Edits to a nanobody against a Brucella phage tail assembly protein

The surface covered by the nanobody combined a helical face, bearing both polar and hydrophobic side chains, with a neighbouring loop. It belonged to a phage tail assembly protein from Brucella. All structures, and the effect of every edit, were inferred from computational predictions rather than measured.

Target sequence: MAWKTVTHALKYPVNAGGATISAIVLREPDVDALEAIEDLGIVPGETLKVRQIRGIILALSDQPDTVIGKLHRSDLSELGNLLAPLLSAEEVSAVV

Starting nanobody: EVQLVESGGGLVQAGGSLRLSCVASGITIEDDLMAWYRQPPGNERDWVATIWGDGTQYADSVKGRFTVSRDNAKNTLYLQMNSLEPEDTATYYCWDLSSFIWGQGTLVTVSS

This is the structural model for those sequences.
């Protein structure tokens, strides 16, 4: 059973270490990713900082921070728009 | 407890308008990243619009027709939907990033 992933094609590809990165894959968080997100200090109802959004994306991403840190702002925003399906608590099945 | 409650869905003719509301309780949503998603029958949830700080962003399919806004005094997120098309038929959900929760959804049916 494969983990849920979403892929975003970058409007502005990133050059890192001689490679061109043209897409970011985000995936469902493992425990390490959940801990990393918790460490960002997100407080429900407080304004999210760019650092916090970057940290969530990094935790879920197939790319290192050196790629995430060079994303164009429009790509960061579009990645942020894809987070909800990956971070939502799944509905618990009712078993009668 | 934290809750998001969507309302305002219903049956509307193509070309019509609806305004959806998402009322938050248990948290203050001021300036938080919040989004609207929709799930067409038999399909996955698709992103519709996001509001974050003083910025908004829209999916290409709704740009120019839908407007997301927020009334901090009422702790409410809105989606104004104009020029509705049958393709807009879906259950609409609000999402709050800082609390990681969805609302229950509100059904919009657009008839031709």
């Amino acid at each position: 059973m494969a983990w849920k992933t979403v892929t975003h094609a970058l409007k502005y590809p990133v050059n890192a270490g001689g490679a061109t990165i043209s897409a970011i894959v985000l995936r469902e968080p493992d425990v390490d990713a959940l801990e990393a997100i918790e460490d960002l200090g997100i407080v429900p109802g407080e304004t999210l900082k760019v650092r916090q959004i970057r940290g969530i994306i990094l935790a879920l991403s197939d790319q290192p921070d050196t790629v995430i840190g060079k994303l164009h702002r429009s790509d960061l925003s579009e990645l942020g728009n894809l987070l909800a399906p990956l971070l939502s608590a799944e509905e618990v099945s009712a078993v009668v | 407890e934290v809750q998001l409650v969507e309302s305002g869905g219903g049956l509307v003719q193509a070309g019509g308008s609806l305004r959806l509301s998402c009322v938050a309780s248990g948290i203050t949503i001021e300036d938080d990243l919040m989004a609207w998603y929709r799930q067409p029958p038999g399909n996955e949830r698709d992103w519709v619009a996001t509001i974050w700080g003083d910025g908004t962003q829209y999916a290409d399919s709704v740009k120019g027709r839908f407007t997301v806004s927020r009334d901090n005094a009422k702790n409410t997120l809105y989606l104004q939907m104009n020029s509705l098309e049958p393709e807009d038929t879906a259950t609409y959900y609000c999402w709050d990033l800082s609390s990681f929760i969805w609302g229950q959804g509100t059904l919009v049916t657009v008839s031709s």

Residues were numbered sequentially along each chain, not by an antibody scheme. Each step edited the best design so far, called the reference, and was compared with it.

The first step changed Ser98 to Arg in the binder's CDR3, where the serine had hydrogen-bonded to the backbone of target Gly45. The modelled interaction got weaker. The variant could not be placed reliably, but a long, charged side chain may have fitted poorly so near the target loop.

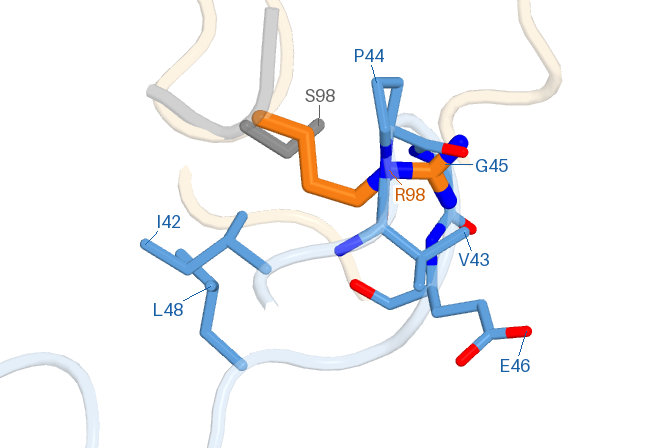
Ser98 to Arg, overlaid on the earlier pose near target Pro44, Gly45 and Leu48, with the old side chain gray, the new one orange and target residues blue. Here and below, any dashes link polar atoms that lie close in one sampled model; some don't hold up in repeat predictions, and the text doesn't count them.

The second step combined Trp52 to Ile in CDR2 with Phe100 to Ile in CDR3. These rings had rested against target Ile53 and Leu87, respectively. The pair was predicted to impair binding. No dependable pose emerged, and although lost hydrophobic surface was a plausible cause, neither edit could be blamed alone.

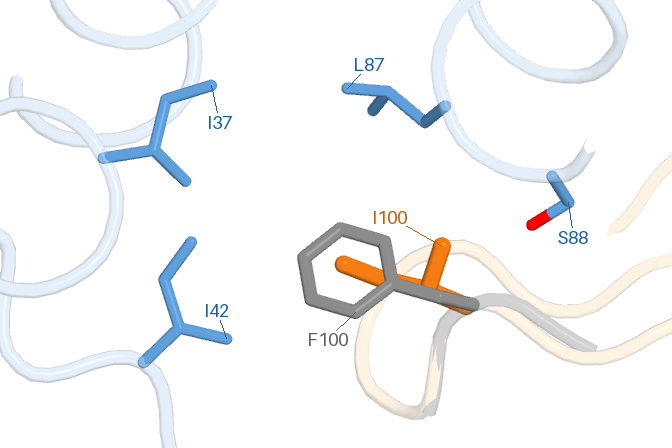
Phe100 to Ile, near target Ile42, Leu87 and Ser88.

The third step changed Thr50 to Ser in CDR2, where the threonine had touched and hydrogen-bonded to target Asn81. The modelled interaction got much stronger, and the variant became the reference. Ser50 bonded to the backbone of Asn81, and the backbone of binder Ile51 also engaged that residue. In CDR1, Asp31 gained a hydrogen bond to target Thr47 and a backbone-to-backbone bond with target Leu48. Removing a methyl group probably let the nanobody settle against helix and loop together.

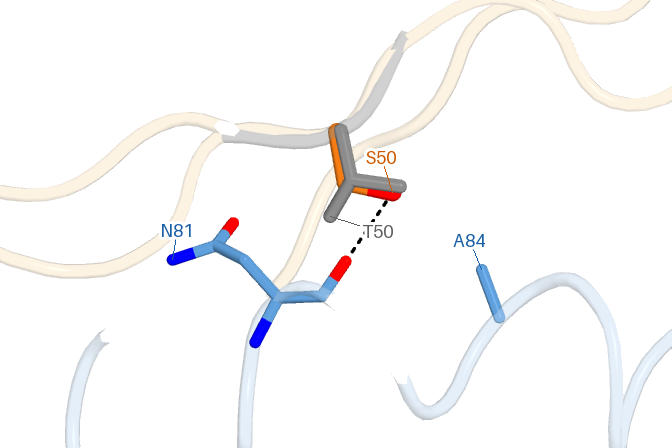
Thr50 to Ser beside target Asn81 and Ala84, with the earlier binder overlaid on the new pose.

Next came Gly55 to Asn in CDR2, where the glycine backbone had hydrogen-bonded to target Ser77 and Asn81. The edit was computed to be highly unfavorable. Asn55 only grazed Ser77, binder Asp31 lost both bonds to the target loop, and binder Tyr37 lost its bond to target Ser88. The added side chain may have disturbed the close approach of CDR2.

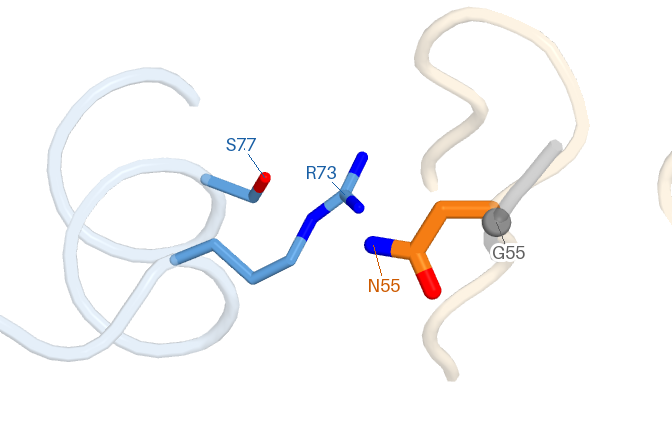
Gly55 to Asn near target Arg73 and Ser77, with the earlier binder overlaid on the new pose.

The fifth step, Gly55 to Phe, replaced the same partner of target Ser77 and Asn81. Predicted binding was about unchanged, and the reference was kept. The nanobody shifted, laying the ring against target Arg73, Ser74 and Ser77, while binder Asp31 let go of the loop. New contacts along the helix perhaps offset that loss.

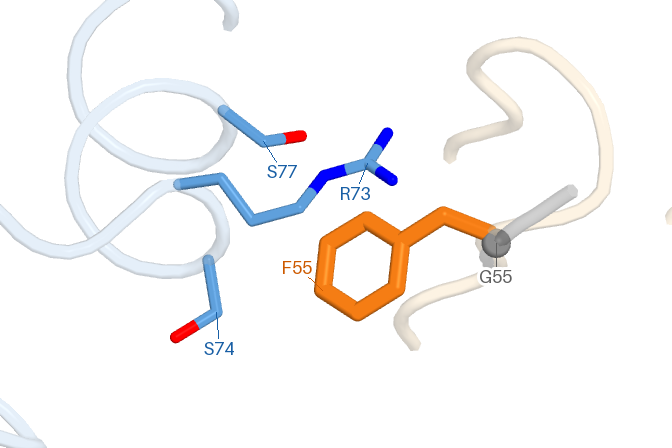
Gly55 to Phe near target Arg73, Ser74 and Ser77, with the earlier binder overlaid on the new pose.

The sixth step changed Gln57 to His, at a CDR2 position that had lain against target Asn81 and Leu82. The variant was expected to be a much weaker binder. Histidine reached only Asn81, and both the loop bonds of binder Asp31 and a backbone bond from binder Trp52 to Asn81 disappeared. A rigid ring probably followed the helix less well than flexible glutamine.

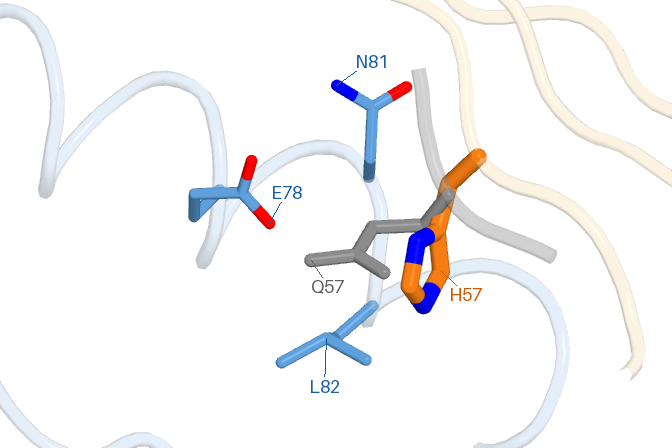
Gln57 to His, beside target Glu78, Asn81 and Leu82.

The seventh step, Gly55 to Ser, returned to the glycine that bonded to target Ser77 and Asn81. The modelled interaction became much weaker. In a shifted pose, Ser55 had no consistent partner and binder Asp31 left the loop, although other binder residues gained contacts with Asn81. In this reference, even a small side chain apparently upset the fit.

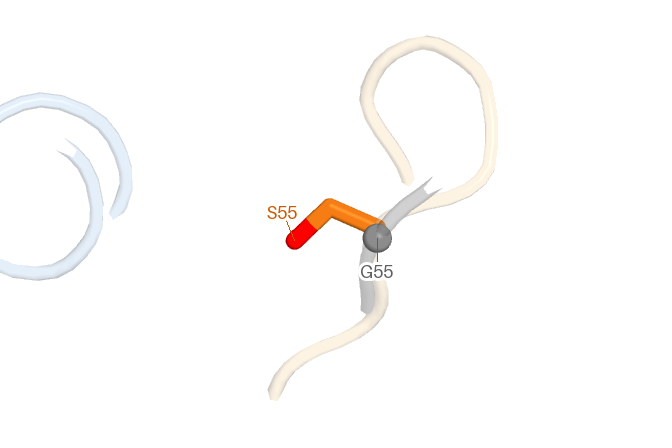
Gly55 to Ser, with the earlier binder overlaid on the new pose and no target residue near enough to draw.

The eighth step changed Gln57 to Thr, again replacing the side chain that covered target Asn81 and Leu82. This was predicted to impair binding severely. Threonine hydrogen-bonded to Asn81 but missed Leu82, and binder Asp31 lost its loop contacts. The short, branched residue seemed unable to substitute for the reach of glutamine.

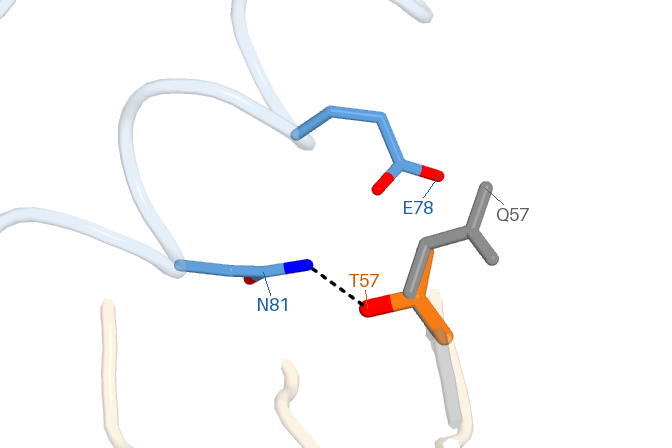
Gln57 to Thr near target Glu78 and Asn81, with the earlier binder overlaid on the new pose.

The ninth step paired Asp32 to Val in CDR1 with Phe100 to Ser. The aspartate had brushed target Leu48, while the ring lay against target Leu87, Val92 and Val96. Together the edits were computed to be favorable, and both entered the reference. Val32 only skimmed target Glu46 and Leu48, and Ser100 made no lasting contact. The contacts did not explain the gain, which could not be assigned to either edit.

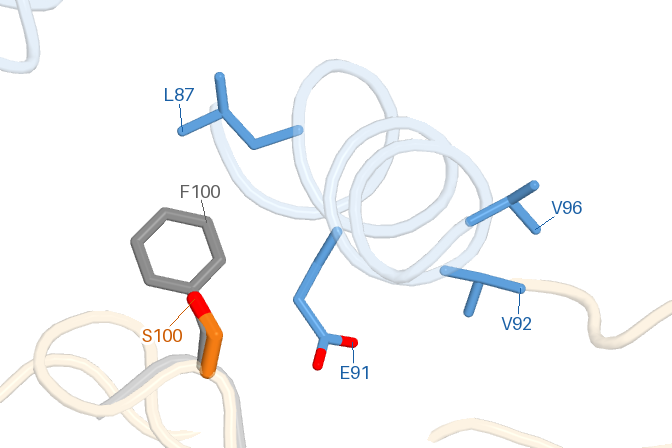
Phe100 to Ser, near target Leu87, Val92 and Val96.

The tenth step changed Val32 to Asn, replacing that light contact with target Glu46 and Leu48. It was predicted to improve binding and was carried forward. Asn32 hydrogen-bonded to the Leu48 backbone, binder Ser98 engaged target Gly45 and Leu48, and binder Asp54 formed a salt bridge with target Arg73. An amide probably suited the exposed loop backbone, with which a valine side chain cannot hydrogen-bond.

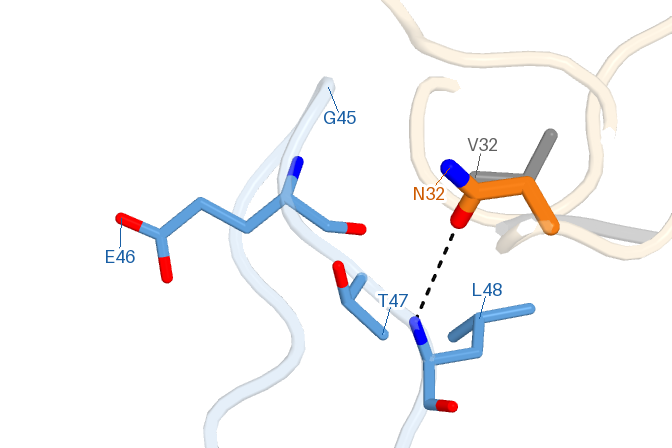
Val32 to Asn, beside target Glu46, Thr47 and Leu48.

The eleventh step combined Asn32 to Leu with Ser50 to Thr, replacing residues bonded to the backbones of target Leu48 and Asn81. The modelled interaction got far weaker. Leu32 leaned on target Gly45 and Glu46, and Thr50 on target Asn81 and Ala84, but neither kept its hydrogen bond. Binder Asp31 and Ile51 also lost the bonds gained in the third step. This suggested a cost from the restored methyl group, though leucine may have contributed too.

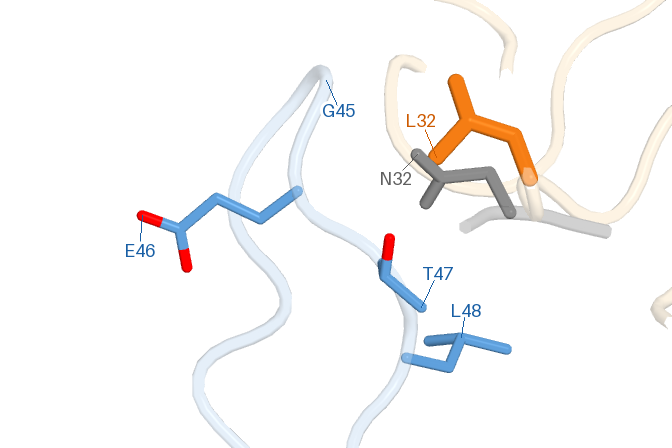
Asn32 to Leu, beside target Gly45, Glu46 and Leu48.

The twelfth step made two CDR2 edits, Thr56 to Ser and Gln57 to Tyr. The threonine had lightly touched target Glu78 and Asn81, while the glutamine bonded to Glu78 and covered Asn81 and Leu82. The pair was computed to be strongly unfavorable. Ser56 grazed Asn81, and tyrosine kept the packing but lost the Glu78 bond. The salt bridge to target Arg73 also vanished. Losing glutamine was a likely cause, given the earlier replacements, but these two edits were not separated.

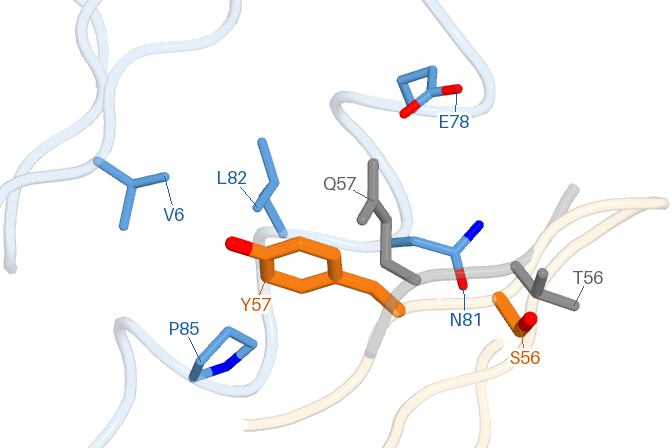
Gln57 to Tyr and Thr56 to Ser, near target Glu78, Asn81, Leu82 and Pro85.

The thirteenth step applied Gly55 to Ser to the newer reference, whose glycine still bonded to target Ser77 and Asn81. The modelled interaction was essentially unchanged, and glycine was retained. Ser55 kept the backbone bond to Asn81, touched Ser77 and hydrogen-bonded to target Glu78. The intervening edits at binder positions 32 and 100 may have steadied the pose enough to accommodate it.

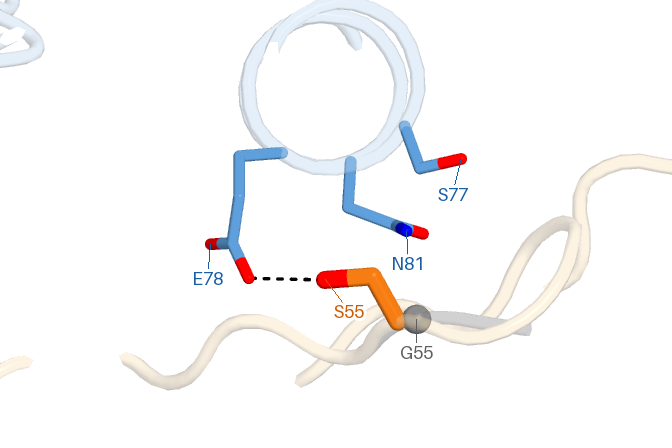
Gly55 to Ser, beside target Ser77, Glu78 and Asn81.

The fourteenth step changed Leu97 to Asp in CDR3, where leucine had nestled among target Leu48, Ile56 and Leu87. The result was expected to be a far weaker binder. No reliable placement was found, but burying a charge in this hydrophobic patch would probably have been costly.

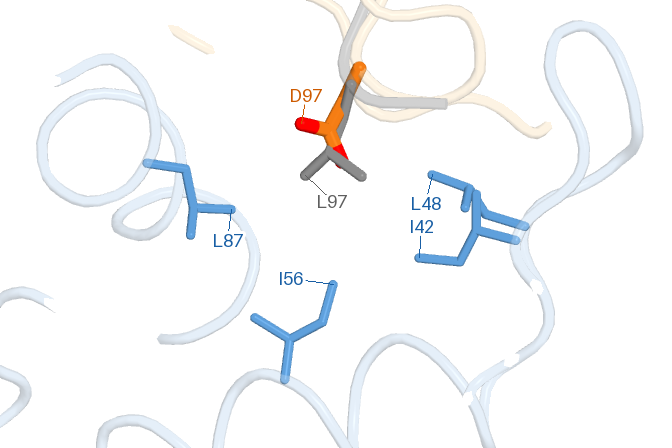
Leu97 to Asp, overlaid on the earlier pose near target Ile42, Leu48, Ile56 and Leu87.

The fifteenth step joined Asp31 to Arg with Trp95 to Leu in CDR3. The aspartate had bonded to target Thr47 and Leu48, and the tryptophan had rested on target Ala84. The combination was predicted to impair binding. Arg31 touched Thr47 without either hydrogen bond, and Leu95 found no stable partner. New bonds elsewhere apparently failed to compensate, and either edit could have been responsible.

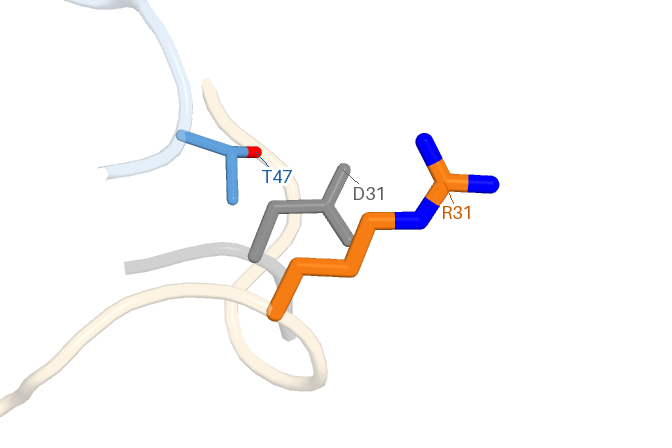
Asp31 to Arg, beside target Thr47.

The sixteenth step combined Asn32 to His with Ser98 to Arg, replacing binder residues bonded to the backbones of target Leu48 and Gly45. The modelled interaction weakened greatly. The pose was too uncertain to interpret, though two larger side chains may have crowded the loop. Arg98 had been unfavorable in the starting design, but His32 was never tested alone.

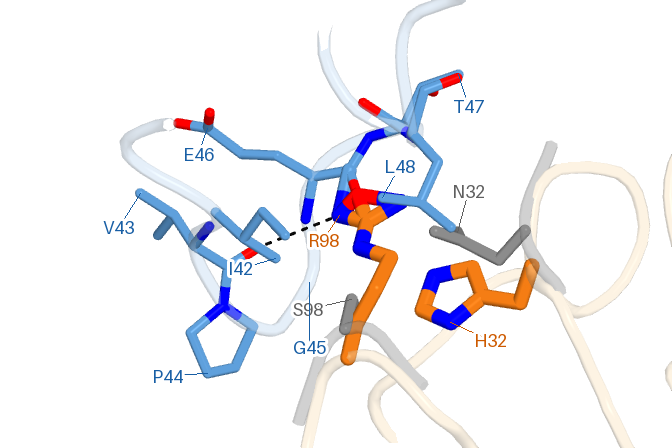
Ser98 to Arg and Asn32 to His, along the target loop from Ile42 to Leu48.

The best design was therefore the reference from the tenth step, carrying Asp32 to Asn, Thr50 to Ser and Phe100 to Ser. It was expected to be a much stronger binder than the start, and its interface was predicted with confidence.

Final nanobody: EVQLVESGGGLVQAGGSLRLSCVASGITIEDNLMAWYRQPPGNERDWVASIWGDGTQYADSVKGRFTVSRDNAKNTLYLQMNSLEPEDTATYYCWDLSSSIWGQGTLVTVSS

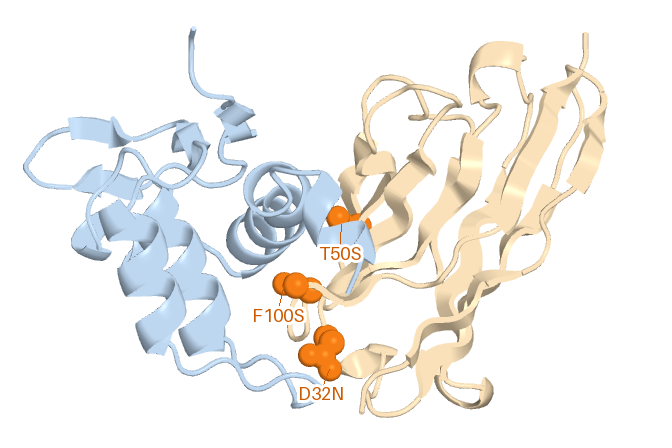
The final complex, with the target pale blue, the binder pale orange and the side chains that differ from the start as orange spheres.

Overall, the predictions favored a binder that held the target's loop and helical face at once. At the loop, they favored compact polar side chains at binder Asp31, Asn32 and Ser98, with hydrogen bonds largely to the target backbone. Around target Asn81, they favored a small serine at binder position 50, a flexible glutamine at 57 and glycine at 55, where substitutes were at best neutral. Binder Leu97 and Trp52 supplied hydrophobic contact, supported by Tyr37 and Trp95 on target Ala84, whereas a ring at binder position 100 was dispensable. The predictions argued against aspartate at 97, arginine at 98 and threonine at 50, and against CDR2 edits that pulled Asp31 away from the target loop.